Substitutions in a nanobody against an ABM domain-containing protein

The target is an ABM domain-containing protein, possibly one domain of it: MIANTPAPPYYAVIFSSLRTDGDHGYGEAAARMLELAREQPGFLGVESAQEDGLGITVSYWRSEADILAWKQQAEHRAVREQGRATWYSAFQTRVCKVERAYAFQGQ
The starting nanobody, numbered straight along its chain like the target: QVQLVESGGGLVQAGGSLRLSCVVSGSIGSSYALGWYRQAPGKQRELVAAIDSRDSTYYVDSVKGRFTISKDNAKKTVYLQMNSLKPEDTADYFCNLDDSSNGEGDVWGQGTQVTVSS

A model of the two together, with the target as the first chain:
């Protein structure tokens, strides 16, 4: 559930989206993209949550170069275009540098 | 100032083959994506095939097994080998470059027309 990231610095990509109605293959495509992302150089983890059509996915990466390569990955590019056409009415992507991180683990 | 120049389009009979070329001029970064799009009259432009700087590829289902994308890094050229052409492949074909590592957005070529006769 919570990604296990290394000590900073590293990068986070925050993808916030508003879904259209219906699945239209979204679930299968999202699962495939998660699987493919885990294989990418520099991938550190991912966290995702959804509520009432709002989705927020945060992926963690070692470098901005790794983020760019993932954006440009051919299969991911095709899925991103399908999202613009079918699954999302709106979205924003924010690229952030994580300079500090703190963790708590309860008993 | 990156430019893309497509060539290789034309008229071909169904079942025939064509090879499209797209020459990239100018400086590009080490992380990029190249793609072939097509647009038939009255339709939206669609991604046909893509290749990235790490040689990962994508093909739209309607062309799988018939089209092959490839690149020659020394010549800065991307190719689309189109075999077993069908009339529904008739469209303007456009080369696209995503070279965001240089601060550029997408770069498009002028396109090359492919017409497949029945």
């Amino acid at each position: 559930m919570i990604a296990n990231t290394p000590a900073p610095p590293y990068y986070a990509v925050i993808f916030s989206s508003l879904r259209t109605d219906g699945d239209h293959g979204y679930g299968e495509a999202a699962a495939r993209m998660l699987e493919l992302a885990r294989e990418q150089p520099g991938f550190l983890g991912v966290e995702s949550a959804q509520e009432d059509g709002l989705g927020i996915t945060v992926s963690y990466w070692r470098s901005e170069a790794d983020i760019l390569a993932w954006k440009q990955q051919a299969e991911h590019r095709a899925v991103r275009e399908q999202g613009r056409a079918t699954w999302y009415s709106a979205f924003q992507t924010r690229v952030c540098k994580v300079e500090r991180a703190y963790a708590f683990q309860g008993q | 100032q990156v430019q893309l120049v497509e060539s290789g389009g034309g008229l071909v009979q169904a079942g025939g083959s064509l090879r499209l070329s797209c020459v990239v001029s100018g400086s590009i970064g080490s992380s990029y994506a190249l793609g072939w799009y097509r647009q038939a009259p009255g339709k939206q432009r669609e991604l046909v095939a893509a290749i990235d700087s790490r040689d990962s590829t994508y093909y739209v289902d309607s062309v799988k097994g018939r089209f092959t994308i490839s690149k020659d890094n020394a010549k800065k050229t991307v190719y689309l080998q189109m075999n077993s052409l069908k009339p529904e492949d008739t469209a303007d074909y456009f080369c696209n470059l995503d070279d965001s590592s240089n601060g550029e957005g997408d770069v498009w070529g002028q396109g090359t027309q492919v017409t497949v006769s029945s």
Every structure and every effect described here was computed, the effects from scores of the modelled interface, and none was measured in an experiment.

1. Would the G35E/R54F/S56R variant bind the target better or worse than the template, here the starting nanobody? Worse, by prediction, so the template stays. In the template, Arg54 in CDR2 forms a salt bridge with the target's Asp66 and lies against Pro41, while Ser56 hydrogen-bonds to the target's Gln73. Gly35, in CDR1, only grazes Arg77 of the target. The candidate's own placement is too uncertain to read contacts from. Phenylalanine carries no charge to offer Asp66, which may be part of the cost, but three substitutions came together and none can be singled out.

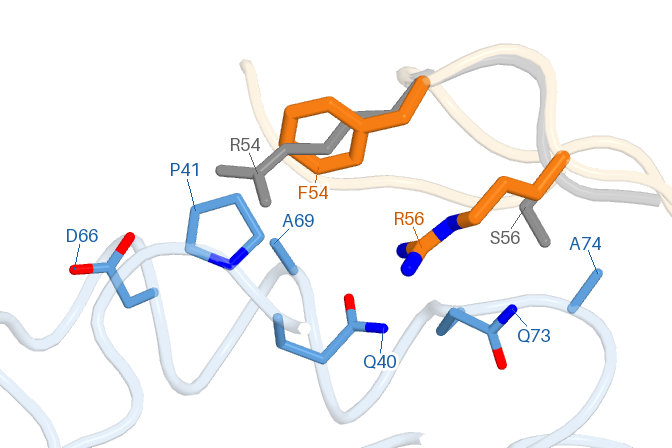
The binder's R54F and S56R near the target's Pro41, Asp66 and Gln73, with old side chains in gray, new ones in orange and target residues in blue. Throughout, dashed lines are the polar contacts of just the one model drawn; only those that persist from model to model count as bonds in the text.

2. I would be grateful to learn whether the S31P/L34F/R54Y variant is expected to keep, gain or lose binding to the target. It is likely to lose binding, and the starting nanobody remains the template. Ser31 in CDR1 gives the target's Gln72 two hydrogen bonds, one from its backbone and one from its side chain, and also touches Leu68. Leu34 sits at the edge of contact with the target's Arg77, and Arg54 holds Asp66 as before. The new pose cannot be trusted in detail. Proline has no side-chain hydroxyl to replace serine's, a plausible loss, though the trio hides each member's share.

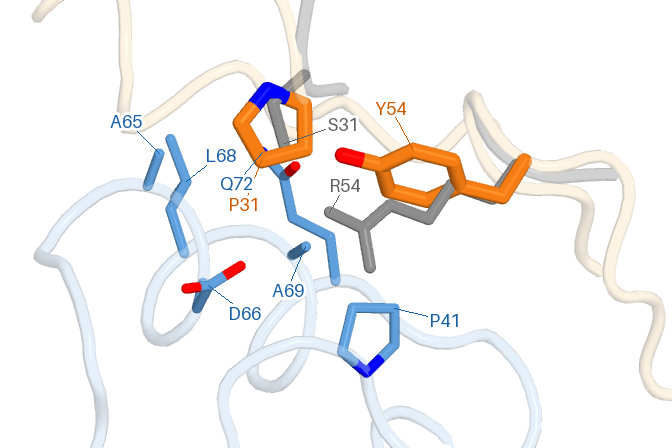
The binder's S31P and R54Y beside the target's Asp66, Leu68 and Gln72.

3. Weaker or stronger: the binder with A33S/R54A/D98H? Weaker, according to the model, and the template is unchanged. Ala33 in CDR1 rests on the target's Gln72. Asp98 in CDR3 does more: it forms a salt bridge with the target's Lys71, and its backbone hydrogen-bonds to Gln72. No reliable placement emerges for the variant. Histidine cannot supply the negative charge that Lys71 was meeting, so D98H may well contribute, but A33S and R54A changed alongside it.

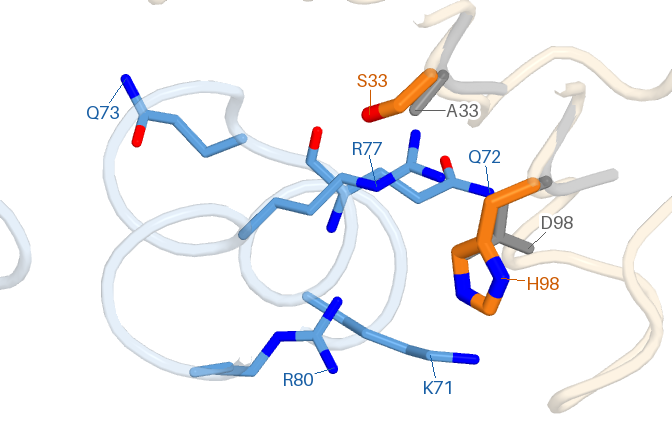
The binder's A33S and D98H near the target's Lys71, Gln72 and Arg77.

4. Could you kindly advise me whether A33S/S100G/N102Y weakens or strengthens the grip of this binder on the target? It strengthens it, by a large predicted margin, and this candidate becomes the template. Ser33 now hydrogen-bonds to the target's Arg77 and to the backbone of Gln72. In CDR3, Gly100 gives up serine's hydrogen bond to Lys71 and has only slight contact, while residue 102, idle as asparagine, becomes a tyrosine lying against the target's Ile67 and Leu68. The broad aromatic ring probably helps by covering greasy surface there. Still, the three arrived together, and A33S had also been part of a losing set.

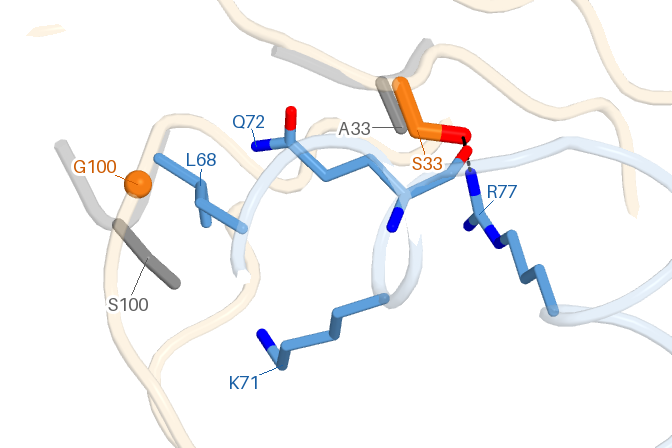
The binder's A33S and S100G near the target's Leu68, Lys71, Gln72 and Arg77.

5. Would the A50P/S101Y variant bind the target better or worse than the template? Better, the computation says, and both substitutions are carried forward. Position 50, in CDR2, touches the target's Ala74 either as alanine or as proline. At position 101, in CDR3, serine's backbone hydrogen bond to Lys71 gives way to a tyrosine side chain resting on the target's Glu64 and Leu68. Neighboring Gly100 picks up a backbone hydrogen bond to Lys71. The larger contact surface of Tyr101 is a reasonable explanation, but A50P was never tested apart from it.

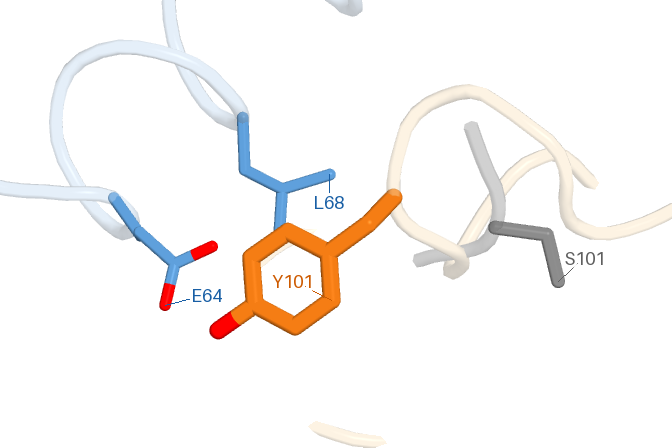
The binder's S101Y beside the target's Glu64 and Leu68.

6. I would be grateful to learn whether the D52G/D98N/Y102D variant is expected to keep, gain or lose binding. It is likely to lose a great deal, so the template stays. Asp52 in CDR2 had hydrogen-bonded to the backbone of the target's Ala74, and Gly52 does not. Asp98 had formed salt bridges with Lys71 and Arg80; Asn98 keeps only a hydrogen bond to Gln72. Tyr102 had spread over the target's Ile67, Lys71, Thr93 and Val95, and Asp102 hardly reaches the surface. Lost charge and lost aromatic surface both fit the result, in proportions this candidate cannot reveal.

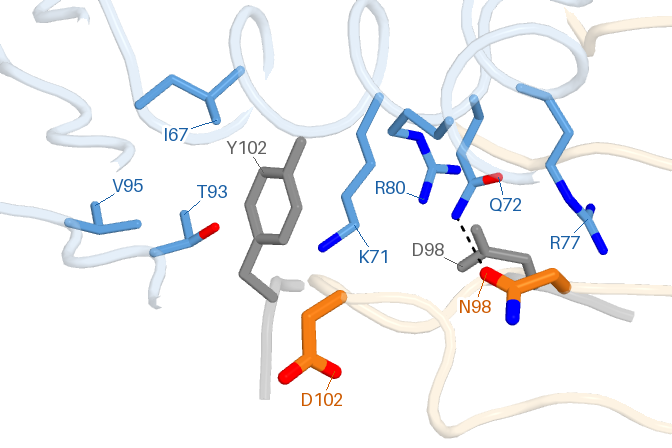
The binder's D98N and Y102D near the target's Ile67, Lys71, Arg80 and Val95.

7. Weaker or stronger: the binder with S33Y/Y101V? Much weaker, in the prediction, and the template holds. Tyr33 still lies against the target's Gln72 and Arg77, but serine's hydrogen bonds to Arg77 are gone. Val101 finds no lasting partner where Tyr101 had covered Glu64 and Leu68. Asp98 gains a salt bridge with Arg77, evidently not enough to compensate. Valine's smaller side chain may explain the lost contact at 101, but the pair does not say which change costs more.

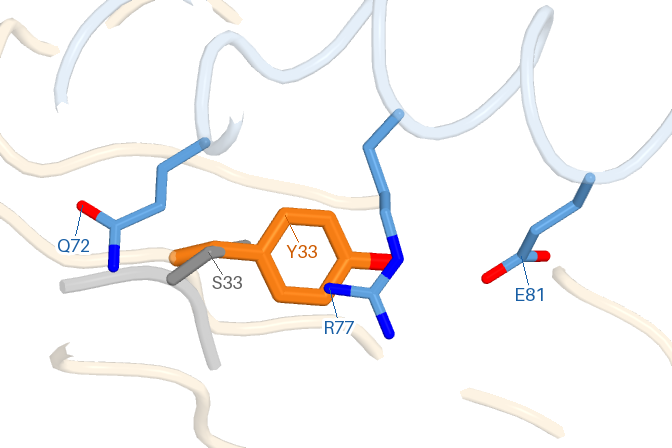
The binder's S33Y near the target's Gln72, Arg77 and Glu81.

8. Could you kindly advise me whether S33R, alone, weakens or strengthens the grip? It weakens it severely, the model predicts, and Ser33 remains in the template. That serine hydrogen-bonds to the target's Arg77 and rests on both Arg77 and Gln72. With arginine there, no dependable pose is found, so the new contacts stay unknown. The likely trouble is a long, positively charged side chain introduced beside a target residue that is itself positive.

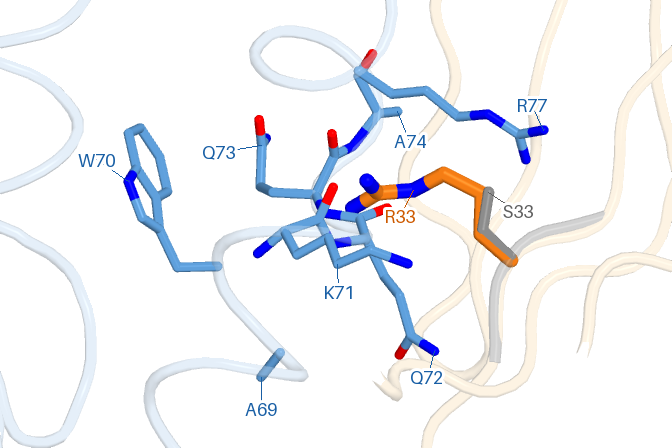
The binder's S33R beside the target's Gln72, Ala74 and Arg77.

9. Would the S31T/D98E variant bind better or worse than the template? Worse, by prediction, and it is not adopted. Thr31 touches the target's Leu68 and Ala69 but loses serine's hydrogen bonds to Gln72. Glu98 keeps the negative charge and the salt bridge with Arg80, yet loses the one with Lys71 and the backbone hydrogen bond to Gln72. Tyr102 also gives up Ile67 and Lys71. Glutamate is longer than aspartate, so length as well as charge may matter at 98, though S31T clouds the reading.

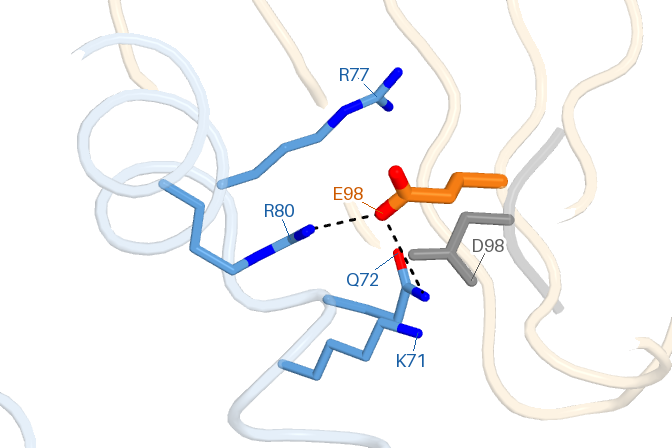
The binder's D98E near the target's Lys71, Gln72 and Arg80.

10. I would be grateful to learn whether the Y32R/L34I variant is expected to keep, gain or lose binding. A large loss is likely, and the template stays. The direct contacts scarcely change: residue 32 keeps its backbone hydrogen bond to the target's Gln72, and residue 34 still only brushes Arg77. The losses lie elsewhere, in Ser31's side-chain hydrogen bond to Gln72, Asp98's salt bridge with Lys71 and Tyr102's contact with Ile67. An extra positive charge near the target's basic residues may contribute, but the contacts do not prove it.

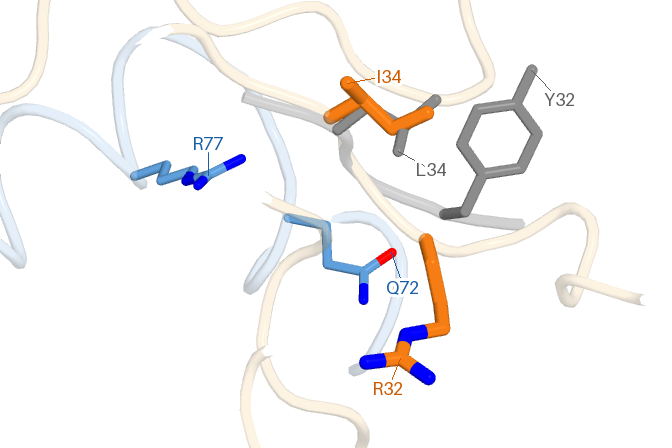
The binder's Y32R and L34I near the target's Gln72 and Arg77.

11. Weaker or stronger: the binder with Y102N? Weaker, in the computed comparison, and Tyr102 is retained. This substitution stands alone, so the reading is cleaner. Tyrosine covers the target's Ile67, Lys71, Thr93 and Val95; asparagine manages only slight contact with Lys71. The smaller, polar side chain cannot replace the aromatic surface, which is the probable reason.

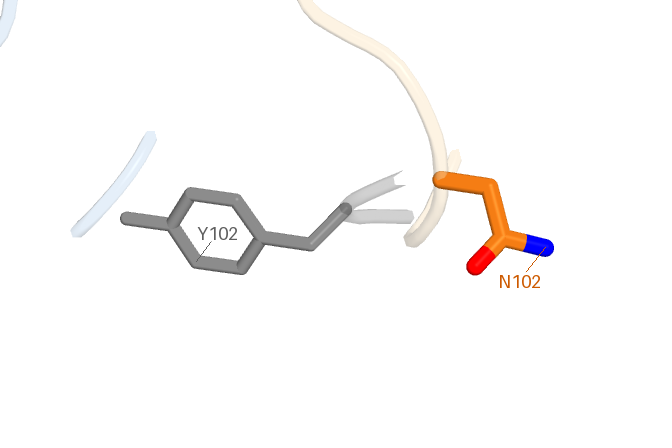
The binder's Y102N, with the old binder laid onto the new pose and no target residue close enough to be drawn.

12. Could you kindly advise me whether N96E weakens or strengthens the grip? It weakens it, the model suggests, and Asn96 stays. This may surprise: Glu96, in CDR3, trades asparagine's hydrogen bond to the target's Arg77 for a salt bridge with the same residue. Ser33, however, no longer rests on Arg77. Whether that loss accounts for the whole result, the contacts do not settle.

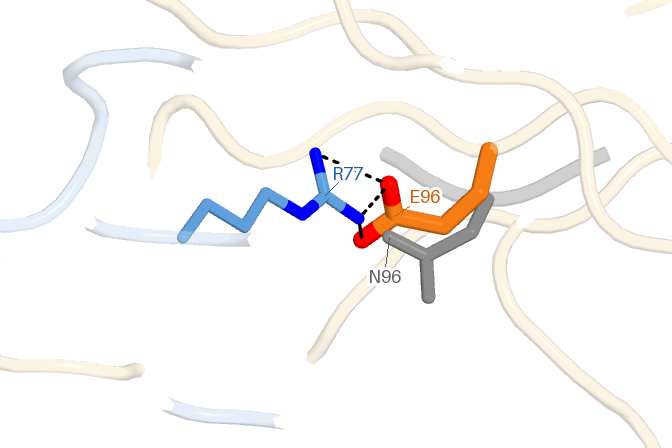
The binder's N96E beside the target's Arg77.

13. Would the Y58R/D99Y variant bind better or worse than the template? Far worse, by prediction, and neither change is kept. Tyr58 in CDR2 lies across the target's Ala74, Glu75 and Ala78. Arg58 gains a salt bridge with Glu75 but loses Ala74. Residue 99, in CDR3, has only glancing contact with Gln72 either way. Tyr102 also loses Ile67 and Val95. Losing an aromatic ring beside the alanines may outweigh the new charge pair, though D99Y could share the blame.

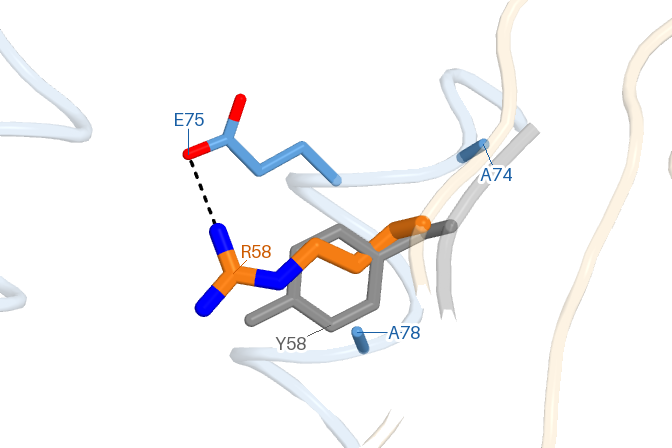
The binder's Y58R near the target's Ala74, Glu75 and Ala78.

14. I would be grateful to learn whether the S56T variant is expected to keep, gain or lose binding. It is likely to keep it, about level with the template, which therefore remains in place. Ser56, in CDR2, hydrogen-bonds to the target's Gln73; Thr56 gives that up and rests on Ala74 instead. Threonine's extra methyl group plausibly offsets the missing hydrogen bond.

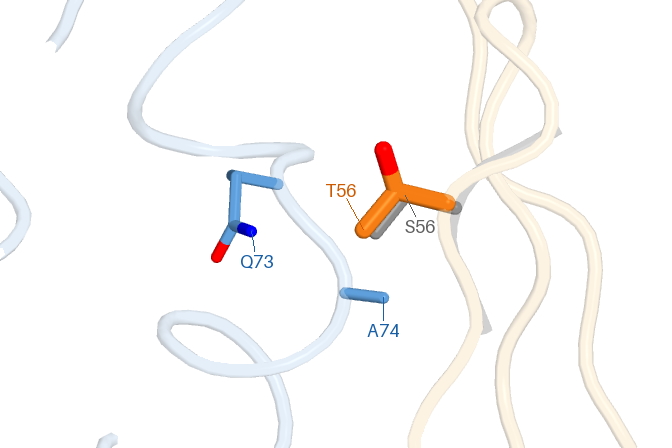
The binder's S56T beside the target's Gln73 and Ala74.

15. Weaker or stronger: the binder with R54A? Stronger, by prediction, and this candidate becomes the template. By now Arg54 merely skims the target's Ala69, and Ala54 has no steady contact at all. Elsewhere Asp52 comes to rest on Gln73 and Asp98 adds a hydrogen bond to Gln72, while Ser31 and Tyr32 lose theirs to that residue. Removing a long charged side chain that earned little may be the benefit. Earlier sets that changed Arg54 fared worse, but there it held Asp66 and had company.

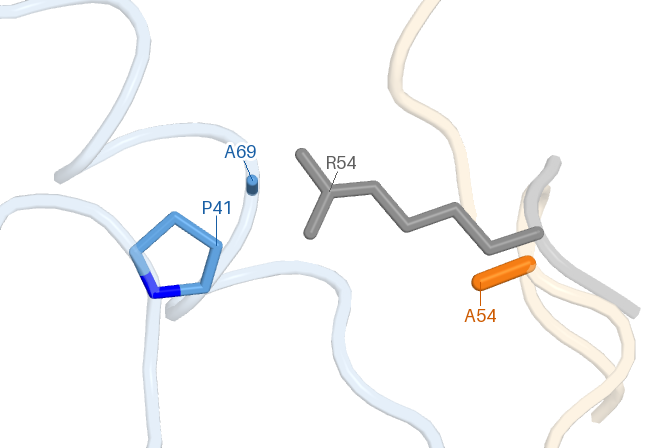
The binder's R54A near the target's Pro41 and Ala69.

16. Could you kindly advise me whether Y32Q/Y58L/D106N weakens or strengthens the grip? It weakens it greatly, in the model, and the template is kept. Tyr32 has only light contact with Gln72, but Tyr58 covers Ala74, Glu75 and Ala78, and Asp106 in CDR3 forms a salt bridge with the target's Arg77. The variant's pose is too doubtful to inspect. Asparagine has no charge with which to keep that salt bridge, a likely cost, yet the three effects cannot be separated.

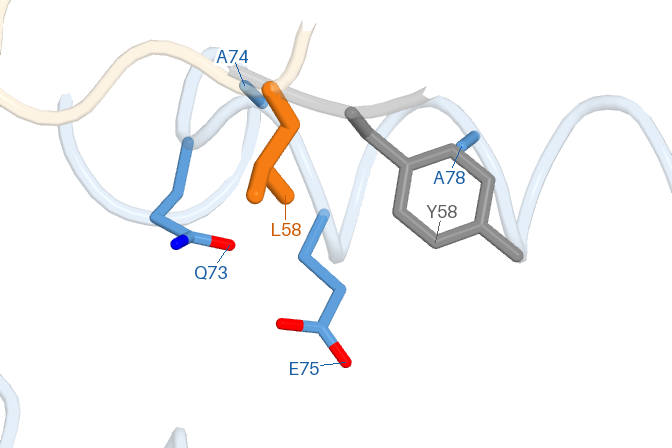
The binder's Y58L near the target's Ala74, Glu75 and Ala78.

17. Would the D98Q variant bind better or worse than the template? Far worse, the computation indicates, and Asp98 stays. Here the substitution is alone. Asp98 forms salt bridges with the target's Lys71 and Arg77 and hydrogen-bonds to Gln72 through both backbone and side chain. Gln98 touches Arg77 and hydrogen-bonds to Arg80, and Asp106 loses its salt bridge with Arg77 as well. Glutamine is neutral, and the missing negative charge is the simplest explanation.

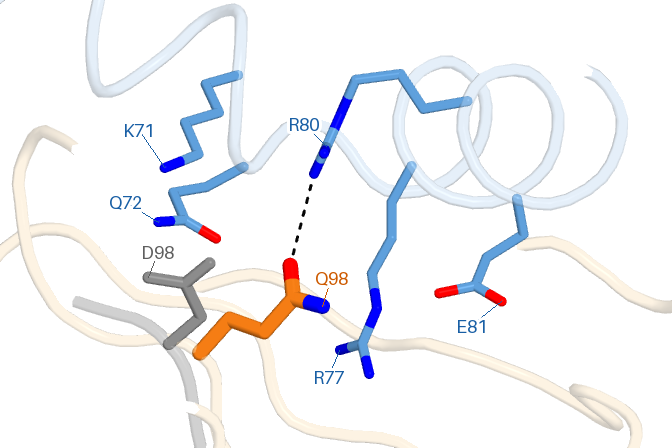
The binder's D98Q near the target's Lys71, Gln72, Arg77 and Arg80.

The best design overall is the template that emerged from R54A. It differs from the starting nanobody by A33S/A50P/R54A/S100G/S101Y/N102Y and is predicted to bind far better: QVQLVESGGGLVQAGGSLRLSCVVSGSIGSSYSLGWYRQAPGKQRELVAPIDSADSTYYVDSVKGRFTISKDNAKKTVYLQMNSLKPEDTADYFCNLDDGYYGEGDVWGQGTQVTVSS

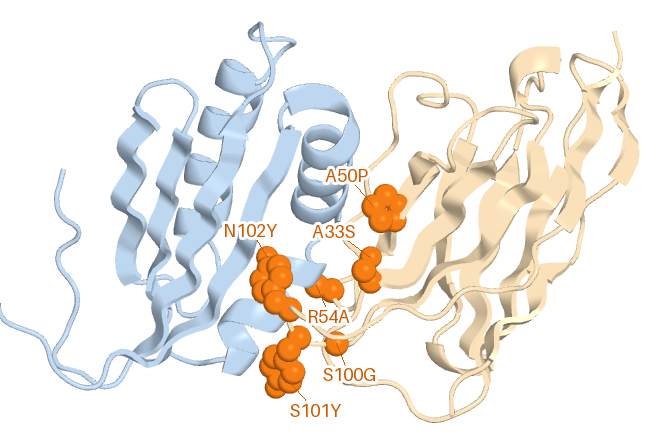
The whole final complex, with the target in pale blue, the binder in pale orange and the side chains that differ from the start as orange spheres.

What, then, does this target want from a binder? The predictions favor negative charge facing its basic residues, Lys71, Arg77 and Arg80. Asp98 is the clearest case: glutamine alone costs much, and histidine, asparagine and glutamate all sat in losing sets. Asp106 probably plays a similar part, on thinner evidence. Charge is not a universal remedy, since N96E loses despite its salt bridge.

They also favor aromatic side chains over the less polar patches. Tyr102 has the best support, as asparagine alone weakens binding there. Tyr101 over Glu64 and Leu68, and Tyr58 over Ala74 and Ala78, look useful too, though their tests were always shared. At position 33, the small, polar serine seems to suit Gln72 and Arg77, and arginine is best avoided. Position 56 tolerates serine or threonine, and position 54 needs no long charged side chain in the final setting. A50P and S100G belong to the best design, but their separate worth remains unknown.